The chemical problem at this site on the DUF559 domain-containing protein from Alphaproteobacteria was a mixed surface. Acidic side chains lay beside nonpolar ones, so a binder had to cover hydrocarbon without stranding charges away from water or a partner.

Target sequence: MRGIRLIETRRARGLRRDATGAERILWQKLKGRSLSGFKFVRQEPIGPYIADFVCRDAKLIVEIDGATHSSDEEIAADNRRTEFLDKHGFRVIRFINEAVFESVDGVLQIILTKLQS

Starting 70-residue minibinder: QLSPRDQLVKEAKEKAKKEADAAKSYAEKVEIYSRLLDFFAFNRFSSPYARKVRLEAIKRKVDAIRKANQ

Folding the sequences together gives this model.
């Protein structure tokens, strides 16, 4: 039991650290109105959900996907979340963490293009 | 051998490639890759294969944006 829990805990920590690392890199580029003066807030409540990054003025949510396989239950829950956000006028764009690690400038260009449309 | 979900990723990538090869402007390529990436995000394609394809699509979208702005 302890070995199985330890392995799962290390895997879970690894996945959280990868996503946290990508989130931290992207936040350094978004905070303080650094992307063309747009205000982003992180870990922001929107209804019953928490968004990774949101620019409320543009109704744009930016999310970092972790490196995991989704179960049917996780997919269904994510669909309900997406429907809620769409219903409330939010546009959601998602990036895998590798995109942030390998091409943060490209990620920012995509975000900026979306902000200005 | 690809799982059924990875096969969907491959098919979407190949469709987008055909459309991009036929595109007449870089702005059109931007829209093609935007729709592809939206498809991957909304359907939660997150396998190792899917992540590789998504990363490539992001790079192609960025390249098209930069070229459209030249």
């Amino acid at each position: 039991m302890r070995g199985i829990r330890l392995i799962e805990t290390r895997r879970a920590r690894g996945l959280r650290r990868d996503a946290t690392g990508a989130e931290r890199i992207l936040w350094q580029k978004l905070k303080g109105r650094s992307l063309s003066g747009f205000k982003f807030v992180r870990q922001e409540p929107i209804g019953p959900y928490i968004a990774d990054f949101v620019c409320r003025d543009a109704k744009l949510i930016v999310e970092i996907d972790g490196a995991t396989h989704s179960s049917d239950e996780e997919i269904a829950a994510d669909n309900r979340r997406t429907e809620f956000l769409d219903k409330h006028g939010f546009r959601v764009i998602r990036f895998i963490n590798e995109a942030v690690f390998e091409s943060v400038d490209g990620v920012l260009q995509i975000i900026l293009t979306k902000l200005q449309s | 051998q690809l799982s059924p979900r990875d096969q969907l990723v491959k098919e979407a990538k190949e469709k987008a490639k055909k459309e991009a090869d036929a595109a007449k402007s870089y702005a059109e390529k931007v829209e093609i890759y935007s729709r592809l990436l939206d498809f991957f995000a909304f359907n939660r394609f997150s396998s190792p294969y899917a992540r590789k394809v998504r990363l490539e699509a992001i790079k192609r979208k960025v390249d098209a944006i930069r070229k459209a702005n030249q």

The binder's third helix lay across target Ile96, Ala99 and Ile110, while binder Arg44, Arg51, Arg54 and Lys59 paired with target carboxylates. Every structure here was computed, and every verdict on binding came from a prediction rather than a measurement. All mutations were in the binder, each mutant being built on and compared with the current lead.

## Mutant 1: F42K and S47H

F42K with S47H was predicted to strengthen binding greatly, and this mutant became the current lead. Phe42, in the binder's second helix, had rested on target Thr82. Lys42 found no lasting partner, nor did loop position 47 before or after. The contacts did not explain the gain, and neither mutation could be credited alone.

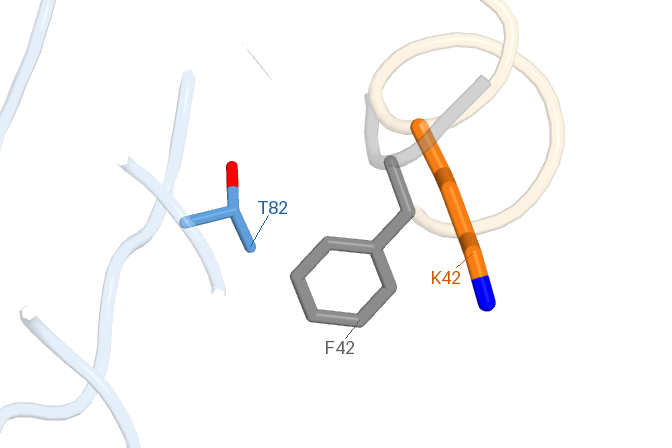
F42K beside target Thr82, with the old side chain gray, the new one orange and target residues blue, as in all the close-ups. Each close-up shows one of several predicted models, with close polar atoms joined by dashes; the text counts only contacts that most of the models share.

## Mutant 2: R54K

R54K was predicted to weaken binding sharply and was discarded. In the third helix, Arg54 had formed a salt bridge with target Asp65 and lain against target Ile96. With lysine, no reliable bound arrangement emerged. Since the charge was preserved, arginine's longer reach and flat, hydrogen-bonding guanidinium group probably mattered.

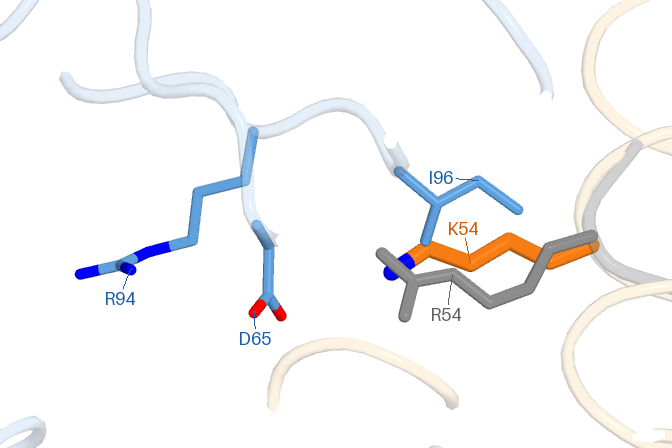
R54K with target Asp65, Arg94 and Ile96.

## Mutant 3: I58F

I58F was predicted to strengthen binding and joined the current lead. From the middle of the third helix, Ile58 had reached only target Ala99. Phe58 also met target Phe95, Ser103, Gly106, Val107 and Ile110. The broad ring apparently filled a largely nonpolar hollow, outweighing the loss of binder Ile65's contact with target Ile110.

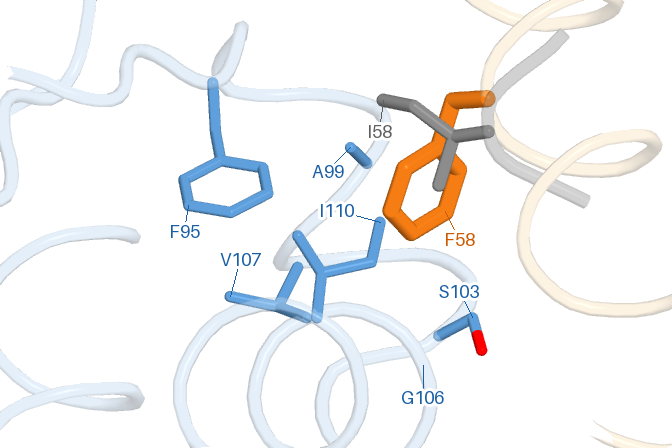
I58F among target Phe95, Ala99, Ser103, Gly106, Val107 and Ile110.

## Mutant 4: R51E and R54H

Combining R51E and R54H was predicted to weaken binding severely, so both were dropped. Arg51, early in the third helix, had paired with target Glu98, though it also sat near the like charge of target Arg11. Glu51 held no partner. His54 still touched target Ile96 but lost the bridge to Asp65. Removing positive charge opposite these acids was the likely cost, with each mutation's share unknown.

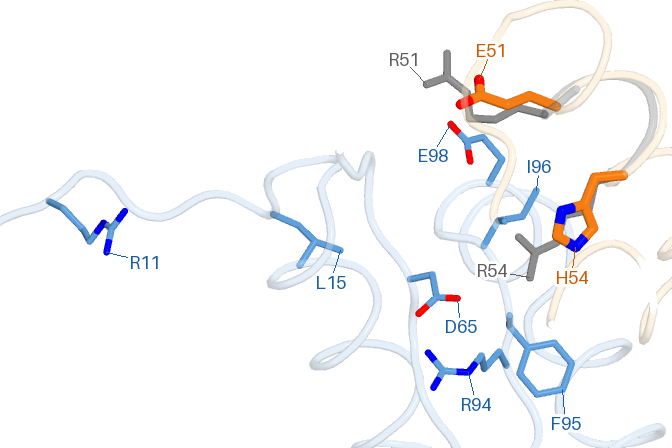
R51E and R54H with nearby target residues, including Arg11, Asp65, Ile96 and Glu98.

## Mutant 5: L8K and E56D

L8K with E56D left predicted binding about the same, and the current lead stood. Neither position 8 in the first helix nor position 56 in the third engaged the target consistently, before or after. Binder Pro48 and Arg51 no longer approached target Arg11, with no evident net effect.

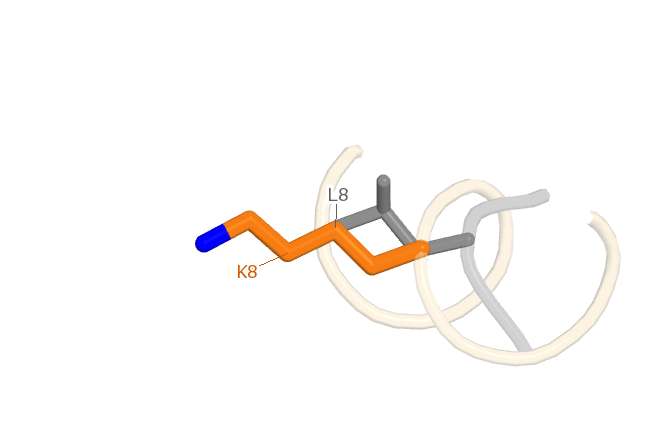
L8K, with no target residue near enough to draw.

## Mutant 6: L8K

L8K alone also made no appreciable difference to predicted binding and was set aside. Trading hydrocarbon for a charge was tolerated, presumably because neither side chain belonged to the interface.

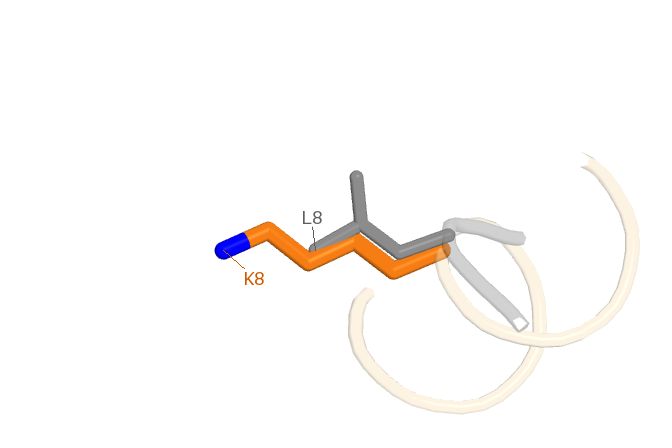
The single mutation L8K, too far from the target for any of its residues to be drawn.

## Mutant 7: R5K, S46D and F58Y

Together, R5K, S46D and F58Y were predicted to weaken binding markedly, and none was kept. Lys5 lost the first helix's faint contact with target Ser70. In the loop, Asp46 touched target Thr68 but lacked serine's hydrogen bond to its backbone. Tyr58 hydrogen-bonded to the backbone of target Val107 while losing contact with Ser103 and Gly106. A hydroxyl may have suited the hollow poorly, but an extra carboxylate near an acidic surface was also a plausible cause.

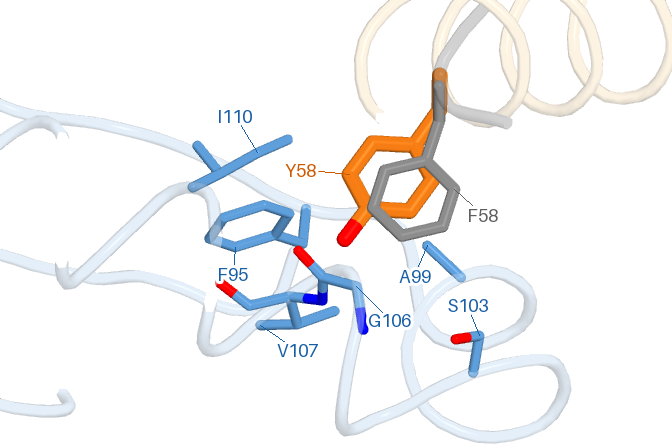
F58Y among target Phe95, Ala99, Ser103, Gly106, Val107 and Ile110.

## Mutant 8: F58L

F58L was predicted to weaken binding, so phenylalanine stayed. Leu58 retained target Phe95, Ala99 and Ile110 but no longer reached Ser103, Gly106 or Val107, and binder Arg44 lost its bridge to target Asp65. As with isoleucine, being nonpolar seemed insufficient without the ring's breadth.

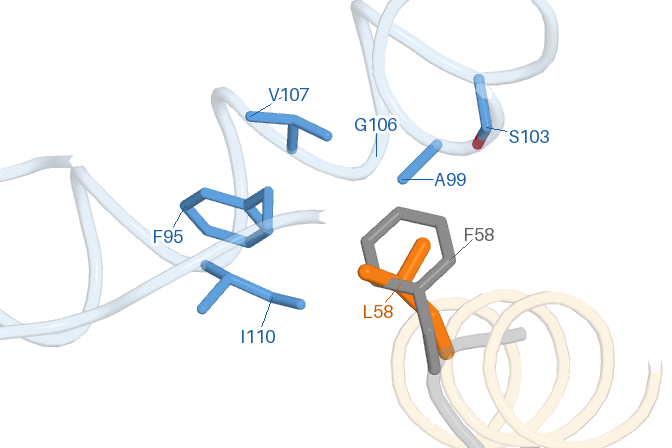
F58L with target Phe95, Ala99, Ser103, Gly106, Val107 and Ile110.

## Mutant 9: P48D and R54V

A large weakening of binding was predicted for P48D with R54V, and the pair was rejected. Pro48, at the start of the third helix, had touched target Arg11, and Arg54 had engaged target Asp65 and Ile96. The mutant could not be placed with confidence. Short, uncharged valine cannot form a salt bridge, which fitted the earlier losses at position 54, although Asp48 may have contributed.

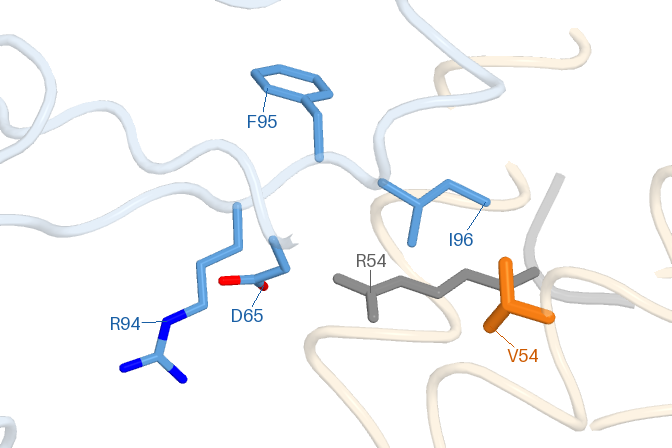
R54V with target Asp65, Arg94, Phe95 and Ile96.

## Mutant 10: L8K, K13Q and K61E

L8K, K13Q and K61E were together predicted to strengthen binding, and all entered the current lead. Positions 8 and 13 in the first helix remained without steady partners. In the third helix, Glu61 lay against target Ile110, as lysine had. Elsewhere, binder Ser34 gained a hydrogen bond to target Lys114, and binder Leu55 and Lys59 settled against target Glu102, while binder Arg44 released target Asp65.

Glutamate may have suited the neighbourhood of target Lys114 better than lysine did, but no salt bridge appeared, and K61E was never tested alone.

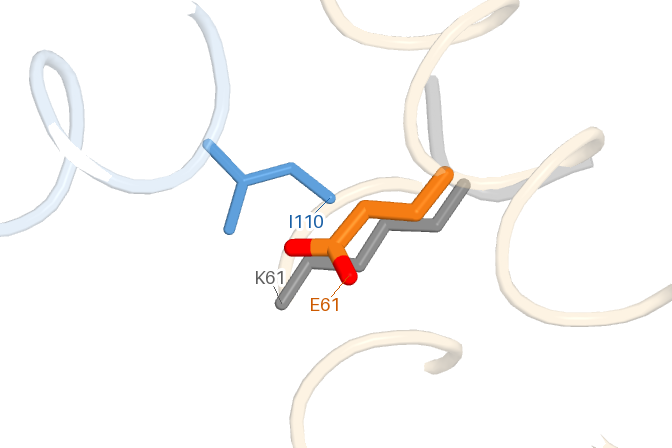
K61E beside target Ile110.

## Mutant 11: K8L, F58I and E61K

The reversions K8L, F58I and E61K were predicted to weaken binding substantially and were not adopted. Leu8 made no stable contact and Lys61 still touched target Ile110, but Ile58 reached only target Ala99. Binder Ser34 also lost its hydrogen bond to target Lys114. Emptying the hollow probably accounted for part of the decline, with Lys61 perhaps adding to it.

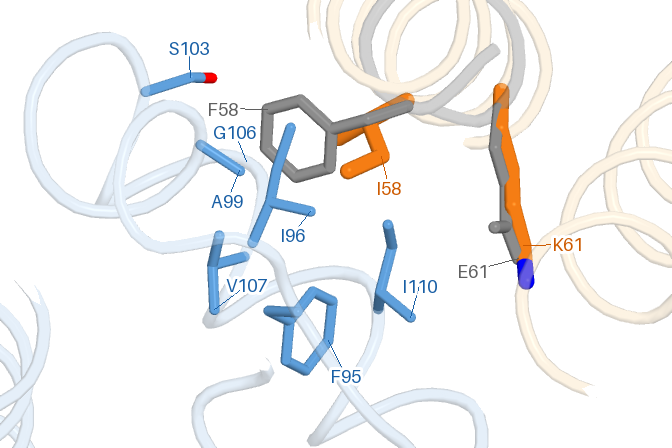
F58I and E61K with target residues including Phe95, Ala99, Val107 and Ile110.

## Mutant 12: R66L

With R66L, predicted binding was essentially unchanged, and the current lead kept arginine. Late in the third helix, Arg66 had both touched and hydrogen-bonded to target Gln109. Leu66 preserved only the packing, while binder Arg44 regained target Asp65. The hydrogen bond seemed dispensable, as exposed ones often are when water can replace them.

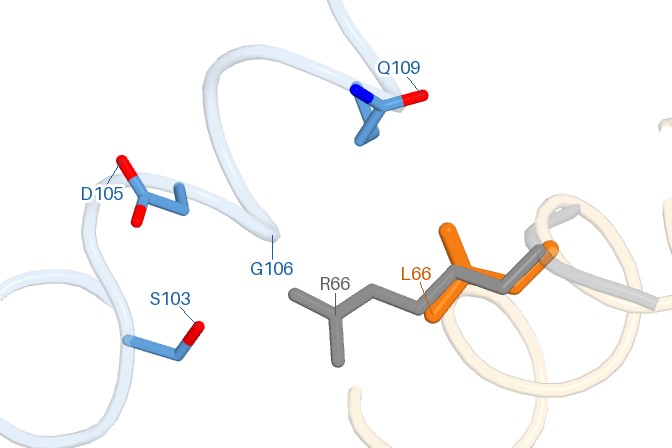
R66L with target Ser103, Asp105, Gly106 and Gln109.

## Mutant 13: R44Y, P48D and R51W

R44Y, P48D and R51W were predicted to weaken binding drastically and went no further. Arg44 in the loop had paired with target Asp78, while Pro48 had no persistent partner. Arg51 had lain on target Ala67 and Ile96, hydrogen-bonded to Asn97 and bridged to Glu98. No dependable complex was obtained for the mutant. Aromatic rings cannot replace those ion pairs, a plausible cause, though the mutations were not separated.

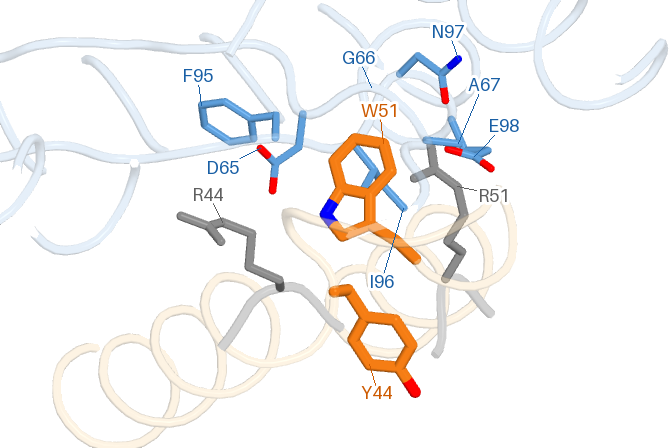
R51W and R44Y, with the mutant laid onto the earlier design's pose, near target residues including Asp65, Ala67, Ile96, Asn97 and Glu98.

## Mutant 14: A41N and I65R

The prediction for A41N with I65R was weaker binding, and the current lead was retained. Ala41 in the second helix had touched target Arg94, whereas Asn41 hydrogen-bonded to the backbone of target Val92 and Arg94 and touched Ile93. In the third helix, Arg65 exchanged isoleucine's packing on target Gln109 and Ile110 for a hydrogen bond to Thr113. Binder Val62 also left target Ile110. The new polar contacts apparently did not repay the lost nonpolar cover.

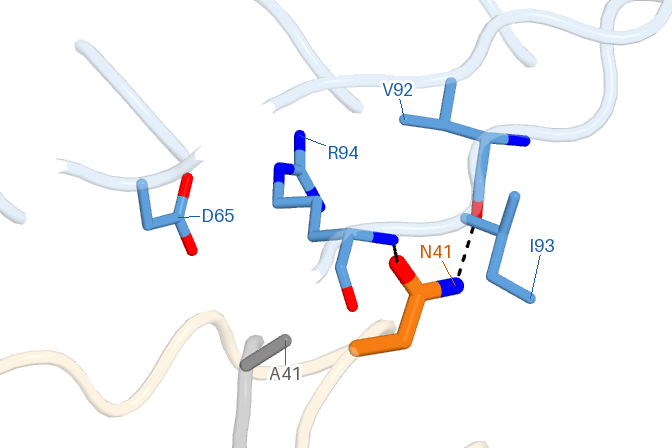
A41N with target Asp65, Val92, Ile93 and Arg94.

## Mutant 15: E61A and V62L

E61A plus V62L was predicted to weaken binding and was not carried forward. Ala61 only grazed target Ile110, which glutamate had lain against. Its neighbour Leu62 kept target Gly106 but traded Ile110 for Gln109, and binder Ile65 and Arg66 lost their packing on that glutamine. Either a shortened side chain or an oversized one could have loosened this end of the helix.

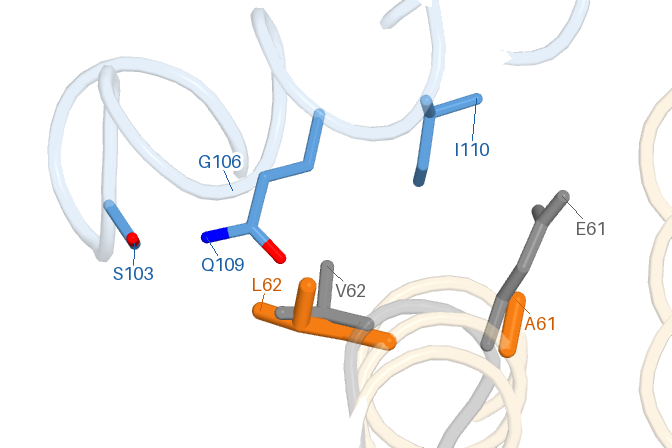
V62L and E61A with target Ser103, Gly106, Gln109 and Ile110.

## Mutant 16: S34E

S34E was predicted to weaken binding by a wide margin, so serine remained. Ser34, in the second helix, had hydrogen-bonded to target Lys114. Glu34 lay against the same lysine and formed a salt bridge, so the contacts alone did not explain the loss. Crowding, or the cost of stripping water from a carboxylate, might have outweighed the ion pair.

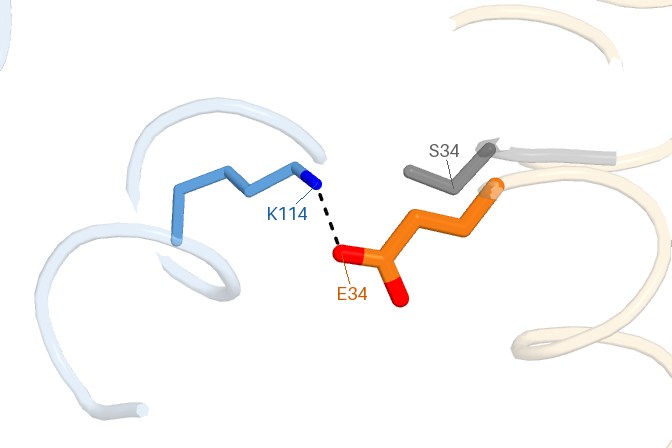
S34E beside target Lys114.

## Mutant 17: R44A and K59Y

Predicted binding held roughly level with R44A and K59Y, and the current lead was unchanged. Ala44 gave up the loop's salt bridge to target Asp78 and touched His69. In the third helix, Tyr59 replaced the bridge to target Glu102 with a hydrogen bond and leaned on Ser103. These ion pairs appeared replaceable, although one mutation could have offset the other.

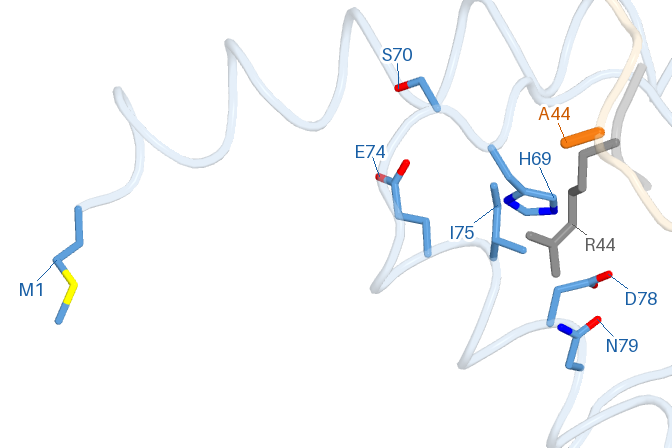
R44A with target residues including His69, Ile75 and Asp78.

## What the target asked of a binder

The best design overall was mutant 10, carrying L8K, K13Q, F42K, S47H, I58F and K61E. Its interface was modelled with confidence, and it was predicted to bind far more strongly than the starting design.

Final sequence: QLSPRDQKVKEAQEKAKKEADAAKSYAEKVEIYSRLLDFFAKNRFSHPYARKVRLEAFKREVDAIRKANQ

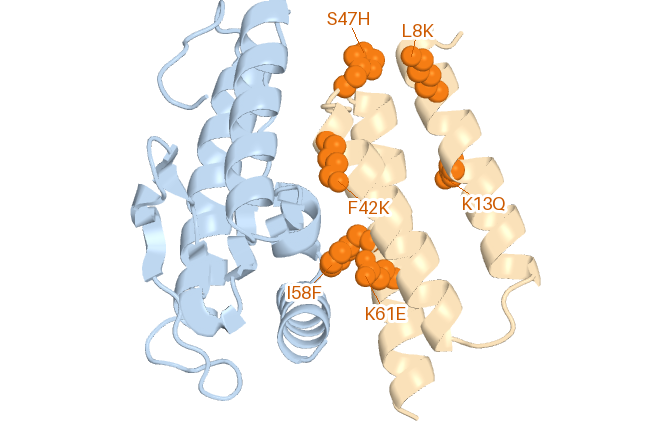
The whole final complex, with the target pale blue, the binder pale orange and side chains that differ from the start as orange spheres.

The predictions favored an interface carried by the binder's third helix. The clearest preferences were Arg54 against target Asp65 and Ile96, where even lysine fell far short, and Phe58 in the hollow lined by target Phe95, Ala99, Val107 and Ile110, where aliphatic side chains did less well.

With less certainty, because the mutations came in groups, they favored Arg51 opposite target Glu98, and Glu61 with nonpolar Val62 and Ile65 around target Ile110. Lys42 and His47 were favored as a pair for reasons that remained unclear. Binder positions 8, 44, 56, 59 and 66 tolerated at least one substitution.

The changes to avoid, by these predictions, were replacing Arg54, shrinking Phe58, putting glutamate in place of the small, neutral Ser34, and probably trading the packing on target Ile110 for polar contacts. An added hydrogen bond or salt bridge did not by itself ensure stronger predicted binding.